# An antibody Fv against QueD

## The starting interface

The starting design was an antibody Fv set against a helix of 6-carboxytetrahydropterin synthase QueD, from an unclassified Enterococcus. All structures and outcomes described here were predicted by a structural model and remain unverified, however plausible.

Target: MIITKIFQFDMAHMLDGHDGKCRNLHGHTYKLKTGIKGELIQKGPQKGMVMDYGEIKDIVNENILSKMDHAYIFDKNSNVESEISSILIKNNQKVYCFDERTTAENLSKHIYKILKGKIPNLIFVEVFETPSSSAYFGDYNE

Starting design: VH: EVQLVQSGPELKKPGASVKVSCKASGYDFDVLMLNWVRQAPGQGLEWMGWIRMFNGKSTYADDFKGRFVFSLDTSVSTAYLQISSLKAEDTAVYYCERVGRPGNWGQGTLVTVSS VL: DIQVTQSPSSLSASVGDRVTITCITSTDEMFKLNWYQQKPGKVPKLLISGATTLEPGVPSRFSGSGSGTDFTLTISSLQPEDVATYYCLQVRLNSDTFGQGTKVEIK

Backbone model:
Amino acid sequence: MIITKIFQFDMAHMLDGHDGKCRNLHGHTYKLKTGIKGELIQKGPQKGMVMDYGEIKDIVNENILSKMDHAYIFDKNSNVESEISSILIKNNQKVYCFDERTTAENLSKHIYKILKGKIPNLIFVEVFETPSSSAYFGDYNE
Amino acid sequence: EVQLVQSGPELKKPGASVKVSCKASGYDFDVLMLNWVRQAPGQGLEWMGWIRMFNGKSTYADDFKGRFVFSLDTSVSTAYLQISSLKAEDTAVYYCERVGRPGNWGQGTLVTVSS
Amino acid sequence: DIQVTQSPSSLSASVGDRVTITCITSTDEMFKLNWYQQKPGKVPKLLISGATTLEPGVPSRFSGSGSGTDFTLTISSLQPEDVATYYCLQVRLNSDTFGQGTKVEIK
């Protein structure tokens, strides 16, 4: 049985060195879809569930949304992105430090790694930058 | 809340070197930036520069380019101020302060340079 | 060449007096101007951020005003506990600059 839960958060970013429009500072309303695989719970108040949706919500809020929602996400290896982050920090604004380009692909891997350590049965995440564009990452056999 | 705890007082001779530490706790280290500020005895505050804790890059005020070096050790959440070829006029209290939260100061480290 | 000049360098006033300290900057290109109080032997304490905003816990007798290059810290009725050195700080993009300080004493 696979259950899913979807979250939403807003971030601004840029892709320094990109040829197209994404080189400009811009924002997205991201959707994060989590997939959890497991057997049904056989006893207690959660009988018939794979995992309680409230528990998933608390873990994702604490580890992802509290840190990323309404943040400027930046690649610390980019001079331009780092200088922007310094201005924001100097003015007490929320930033999120990343160790590579802030693509949906890299975000999905990053978020999966964090959440997998908290939800052992997590099998994938999917990060949508727009309703029609997403990156999907999991630890299933390819 | 961030807490900034600095190393204890130092007594040095001219020509020696000193390394002042500033340990940060209770904060997300990847987004921390620190100012260094000097105050000579009976004198005003001087901004020395800042360091970005997420990549170690620094900016120095003009008067502090050369013998003054900011560095960090991310494994222990600690920033350092190193002063080489110490001179008597380097005698001062040295503060670290969190950028963006100007009320968040270390307690200061007195460095005394005496022949 | 950035300059931040405070006036006066020192002053002596009686309890209850109105005290005015000025800070003049060589450029108006800045993010904000802050005011600090430093009592003897203590670390500096932020009083006013962004020229006019009192920090929590700061007595209402302190006020800040000004814009552009001309800024003022006012103590409406000087108290014995206000004996300190006061600094303005110009916060800019790549650098900050302190004024030289104003020492306030009681007659």

Numbering runs sequentially along each chain. Binder residues are labelled heavy or light, and all others belong to the target.

At one end of the helix, heavy R52 formed a salt bridge with E83 and hydrogen bonds with S82 and S86. Heavy M33, light F31 and light L93 covered S86, I87 and I89. Farther along, K90 lay among heavy V99 and light F31, V91, R92 and D96. Heavy D30, V31 and F54 reached the strand residues C97, V95 and F74, respectively.

## The two ends of the helix

Step 1 combined heavy R101M and light D96R. The heavy arginine had rested against N92, and the light aspartate had paired with K90. As a result of these changes, much predicted affinity was lost. No reliable pose emerged. A positive charge facing K90 was a likely cause, though the methionine may have contributed.

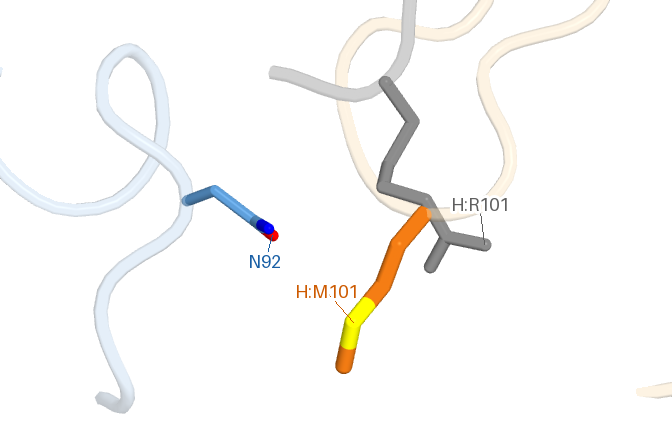
Heavy R101M near target N92, overlaid on the earlier pose, with the old side chain gray, the new one orange and target residues blue. Here and below, any dashes link polar atoms that lie close in one sampled model; the text counts only contacts that most of the models share.

Step 2 made heavy G100I, light V91L and light R92N. The glycine had grazed I89, K90 and N92, while light V91 had packed against K90 and light R92 had hydrogen-bonded to it through the main chain. Carrying these changes, the modelled complex appeared far less stable than the working design. Its arrangement was uncertain, but two enlarged side chains may have crowded K90.

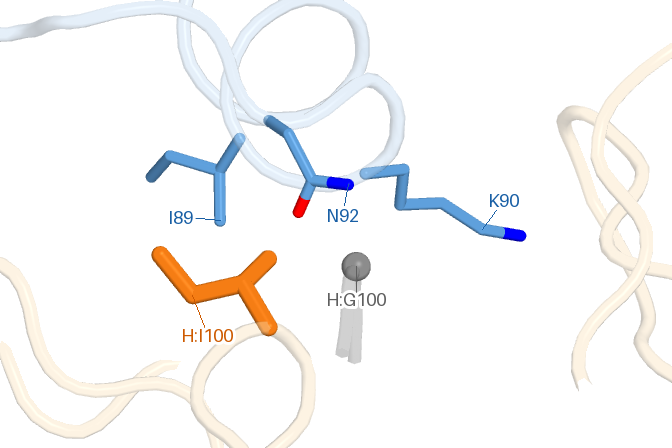
Heavy G100I with target I89, K90 and N92.

Step 3 introduced heavy R52I, heavy N55E and light F31H. Heavy R52 had engaged S82, E83 and S86, heavy N55 had brushed K76 and S82, and light F31 had covered I87 and K90. Predicted binding dropped sharply. The model could not place the variant with confidence. Isoleucine can supply none of arginine's polar side-chain bonds, making it the leading suspect among the three.

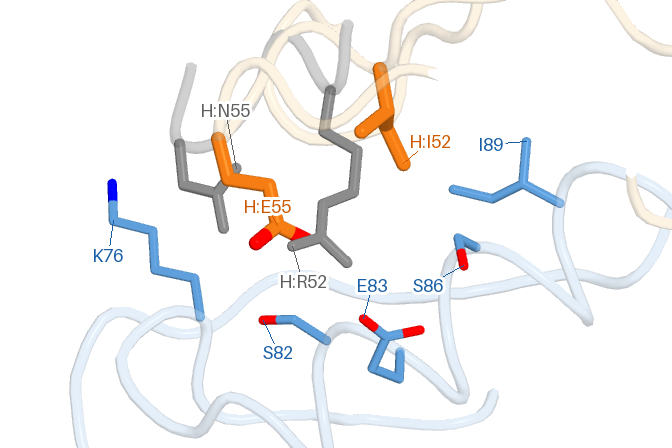
Heavy R52I and N55E with target K76, S82, E83, S86 and I89.

## The rim around I87 and N92

Step 4 paired heavy V99G with light F31W. Both old residues had touched K90, and the phenylalanine also I87. The variant was predicted to be about as able to bind as the working design, which was kept. The glycine only skimmed I89, whereas the tryptophan retained both contacts and added N91. Heavy F54 reached I89, and heavy R52 lost its bond to the S82 backbone. Gains and losses perhaps cancelled.

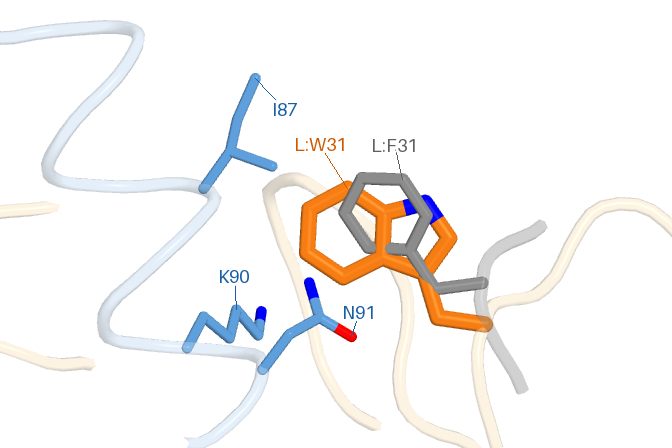
Light F31W with target I87, K90 and N91.

Step 5 tested heavy N55T, at the edge of K76 and S82, and heavy R101K, against N92. The predicted result was near parity, and neither change was retained. Both new residues kept the old contacts, suggesting that similar side chains sufficed here. Heavy F54 again gained I89, while the heavy R52 bond to the S82 backbone and the light F31 contact with I87 lapsed.

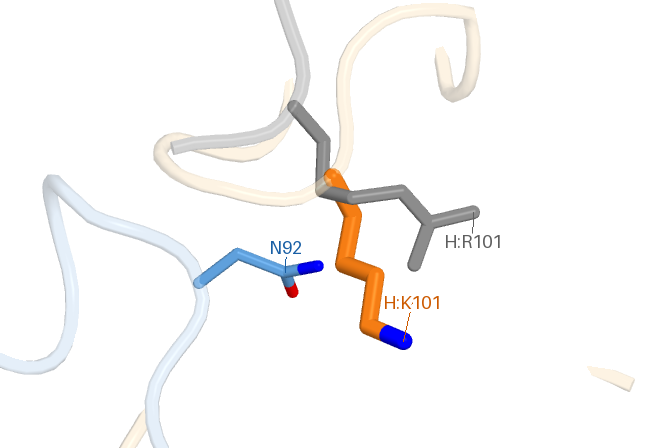
Heavy R101K beside target N92.

Step 6 brought together heavy V31R, heavy F54S and light L93F, whose predecessors had lain against V95, against F74 and S82, and against I87, respectively. These changes cost a great deal of predicted affinity. With no dependable pose, the cause could only be guessed: charge and polarity had replaced hydrophobic cover on the strands, and a bulkier group faced I87.

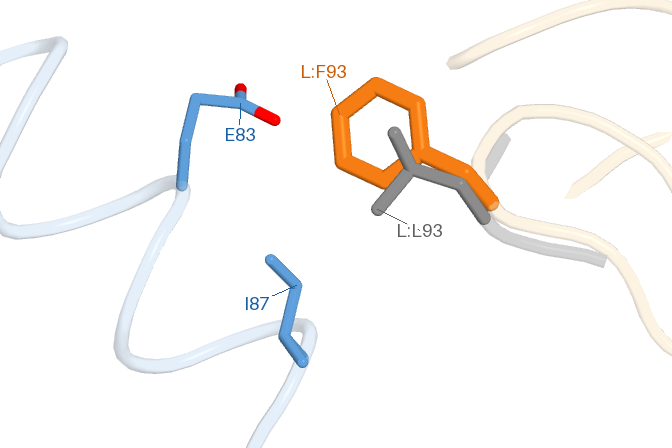
Light L93F, overlaid on the earlier pose, with target E83 and I87.

Step 7 comprised light F31N, R92Y and L93V, at positions that had together contacted I87 and K90. With them, the modelled complex appeared less stable than the working design. The tyrosine preserved the main-chain bond to K90 and the valine still met I87, but the asparagine made no lasting contact. Heavy W50 gained K90, and heavy N55 and light K32 bonded to S82 and N91, respectively, while heavy R52 lost the S82 backbone. These additions apparently did not offset the losses.

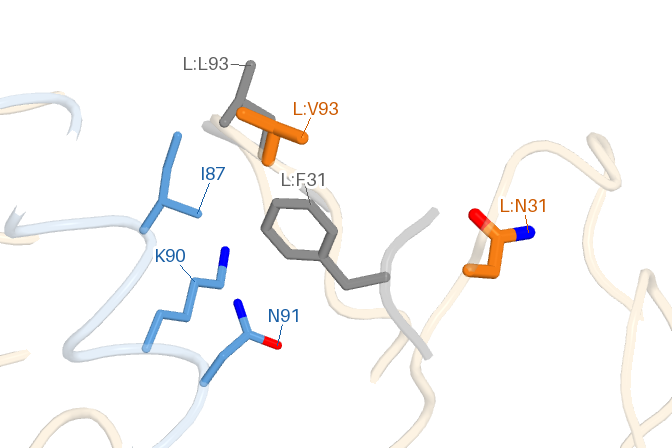
Light L93V and F31N with target I87, K90 and N91.

## K90 and the light-chain loops

Step 8 joined heavy K57T to light D96W. The lysine had made no consistent contact, and the aspartate had formed the salt bridge with K90. Computed binding fell steeply. No pose was well defined. As in step 1, K90 had been deprived of its acidic partner, which suggested that the charge pair mattered.

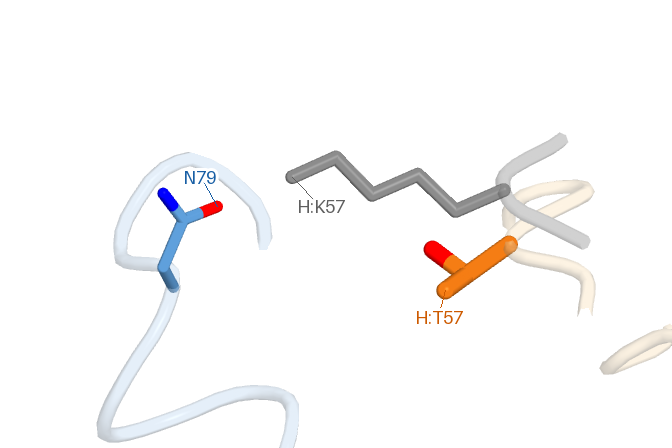
Heavy K57T, overlaid on the earlier pose, near target N79.

Step 9 made heavy F29I, light F31T and light K32L. Heavy F29 had lacked a steady contact, light F31 had covered I87 and K90, and light K32 had grazed K90. The variant was predicted to be better able to bind, and it became the working design. The threonine hydrogen-bonded to N91, and the leucine brushed K90, N91 and N92. The isoleucine made no steady contact either, but heavy L32 now met I89 and C97 and heavy M33 reached K90, while heavy V31 left V95. Removing a positive charge beside K90 may have helped, as may the repacking of the first heavy loop.

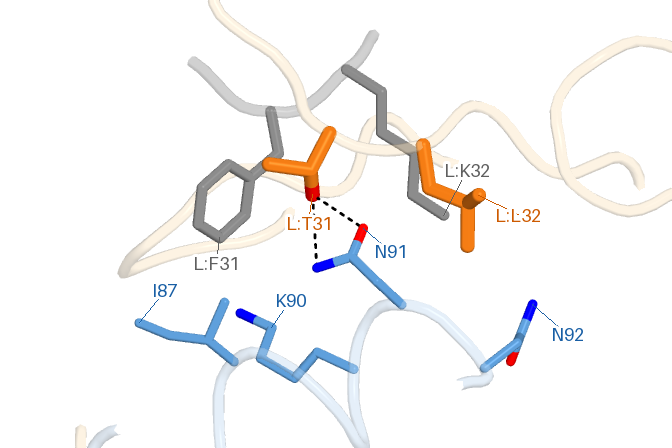
Light F31T and K32L with target I87, K90, N91 and N92.

Step 10 introduced light R92T, N94D and D96R. The old residues had given K90 a main-chain hydrogen bond, a glancing contact and a salt bridge, respectively. The prediction was a large loss of affinity. No trustworthy pose was found, so the new aspartate apparently could not make up for reversing the charge at light 96.

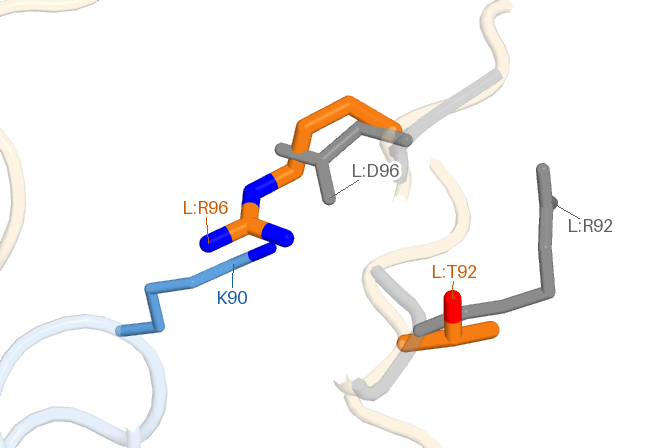
Light R92T and D96R, overlaid on the earlier pose, with target K90.

Step 11 combined light T31L, R92Y and N94E. The threonine had bonded to N91, and the other two had bordered K90. Predicted affinity was lost as a result. The tyrosine again kept the main-chain bond, but neither leucine nor glutamate held a contact. Heavy D30 and V31 returned to the strands, while heavy L32 left I89 and C97 and heavy V99 left I89. The missing N91 bond and thinner cover on I89 were plausible reasons.

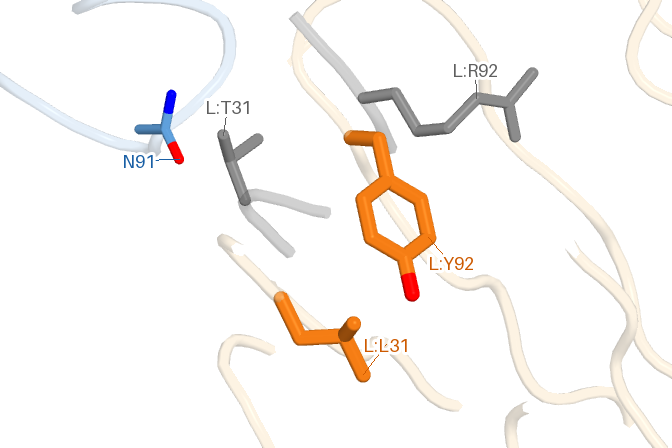
Light R92Y and T31L with target N91.

## N91 and the flanks of the site

Step 12 made light T31F, L32Y and S95R. The threonine had bonded to N91, the leucine had skimmed K90 through N92, and the serine had just reached K90. Carrying these changes, the modelled complex appeared more stable, and it became the working design. Both rings packed against K90 and N91, and the tyrosine hydrogen-bonded to the K90 backbone. The arginine found no steady partner. Heavy R101 added a main-chain bond to N92, though heavy L32 lost C97. Fuller cover of the helix end probably contributed.

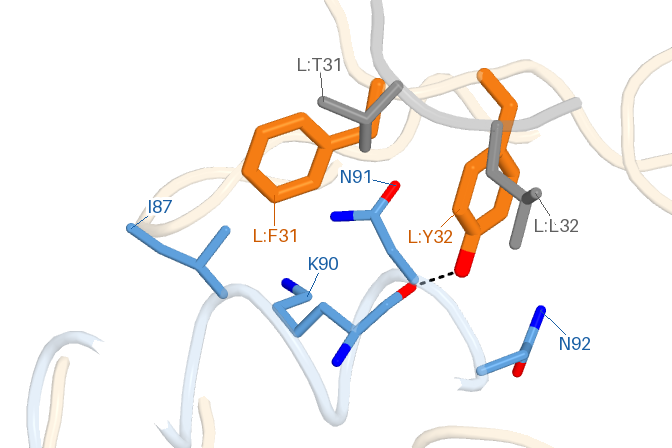
Light L32Y and T31F with target I87, K90, N91 and N92.

Step 13 paired heavy W50R with light F31M. The tryptophan had lightly touched S86 and K90, and the phenylalanine had lain against K90 and N91. Predicted binding dropped greatly. The pose was unresolved. Another positive charge near K90 may have been responsible, although the loss of either ring could also have mattered.

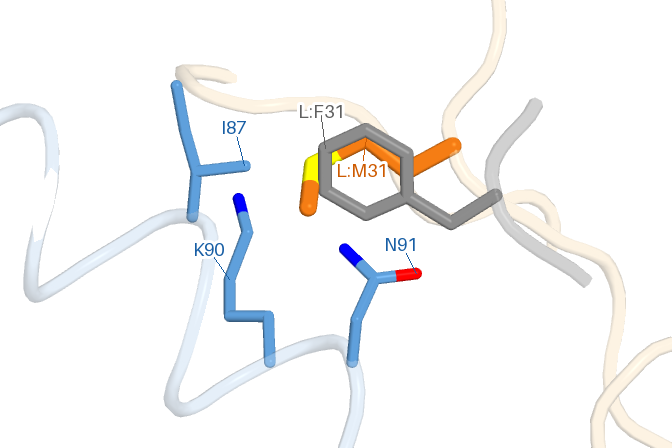
Light F31M with target I87, K90 and N91.

Step 14 tested heavy N55D and light Y32L. The asparagine had brushed K76 and S82, while the tyrosine had bonded to the K90 backbone and packed against K90 and N91. This variant was expected to bind better, and it became the working design. The aspartate had no steady contact, and the leucine settled against N91 and N92. Light F31 regained I87 and heavy L32 regained C97, while heavy R52 packed less against E83 and heavy R101 lost its bond to N92. The contacts did not clearly explain the gain, though renewed hydrophobic packing may have helped.

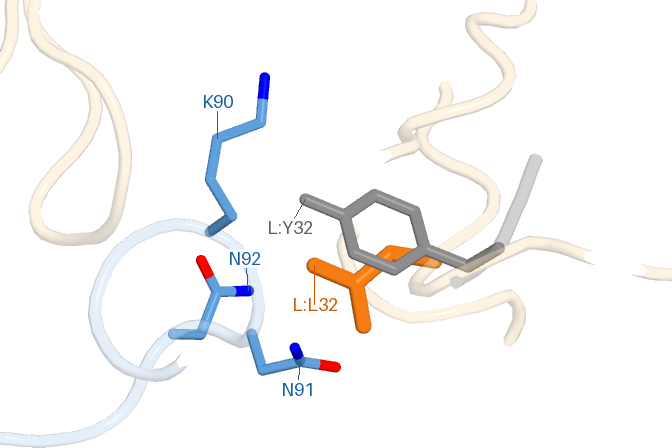
Light Y32L with target K90, N91 and N92.

Step 15 comprised heavy V99A, light L32W and light V91Y. Heavy V99 had packed against I89 and K90, light L32 had met N91 and N92, and light V91 had grazed K90. The predicted result was a large loss of affinity. The tryptophan packed against and bonded to N91, and the tyrosine pressed on K90, but the alanine scarcely reached I89. Heavy L32 lost C97, light F31 lost I87, and a salt bridge between heavy D28 and K67 disappeared. Since heavy 99 had accepted glycine in step 4, the bulky rings were the likelier cause, perhaps by shifting the binder.

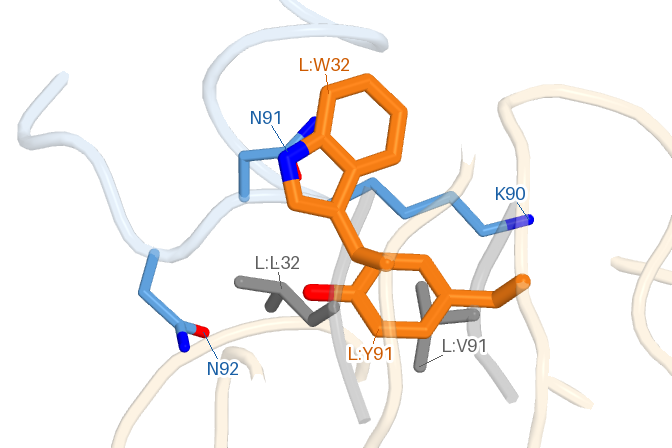
Light L32W and V91Y with target K90, N91 and N92.

## The interface as a whole

The best design came from step 14 and was predicted to bind far better than the start, with a confidently modelled interface. It carried heavy F29I and N55D and light K32L and S95R, with light F31 restored.

Final design: VH: EVQLVQSGPELKKPGASVKVSCKASGYDIDVLMLNWVRQAPGQGLEWMGWIRMFDGKSTYADDFKGRFVFSLDTSVSTAYLQISSLKAEDTAVYYCERVGRPGNWGQGTLVTVSS VL: DIQVTQSPSSLSASVGDRVTITCITSTDEMFLLNWYQQKPGKVPKLLISGATTLEPGVPSRFSGSGSGTDFTLTISSLQPEDVATYYCLQVRLNRDTFGQGTKVEIK

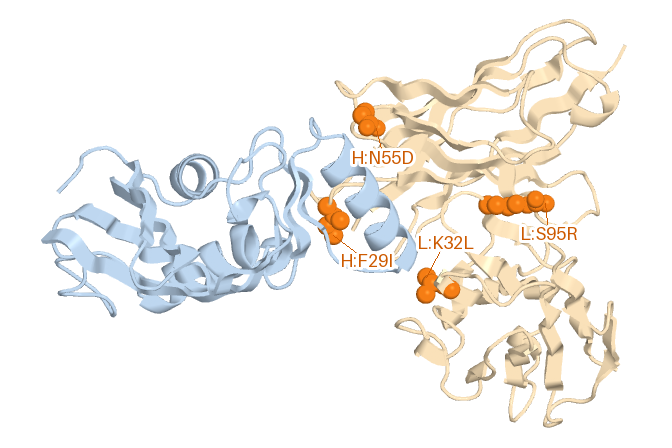
The final complex, with the target pale blue, the binder pale orange and side chains that differ from the start as orange spheres.

Because changes always came in groups, the lessons for single positions remained inferences. The predictions favored enclosing K90 with an acid at light 96, the backbone of light 92 and nonpolar neighbors such as heavy M33 and V99. They favored arginine at heavy 52 for S82, E83 and S86, with heavy K57 also pairing with E83 and heavy D28 with K67.

Hydrophobic cover completed the preferred interface: heavy L32 and F54 over I89, C97 and F74, and light F31 and L93 over I87. Beside N91, light 31 accommodated an aromatic ring or threonine, and light 32 did best with leucine. The predictions argued against replacing light D96, light R92 or heavy R52, enlarging light V91 or heavy G100, and pointing a positive charge at K90.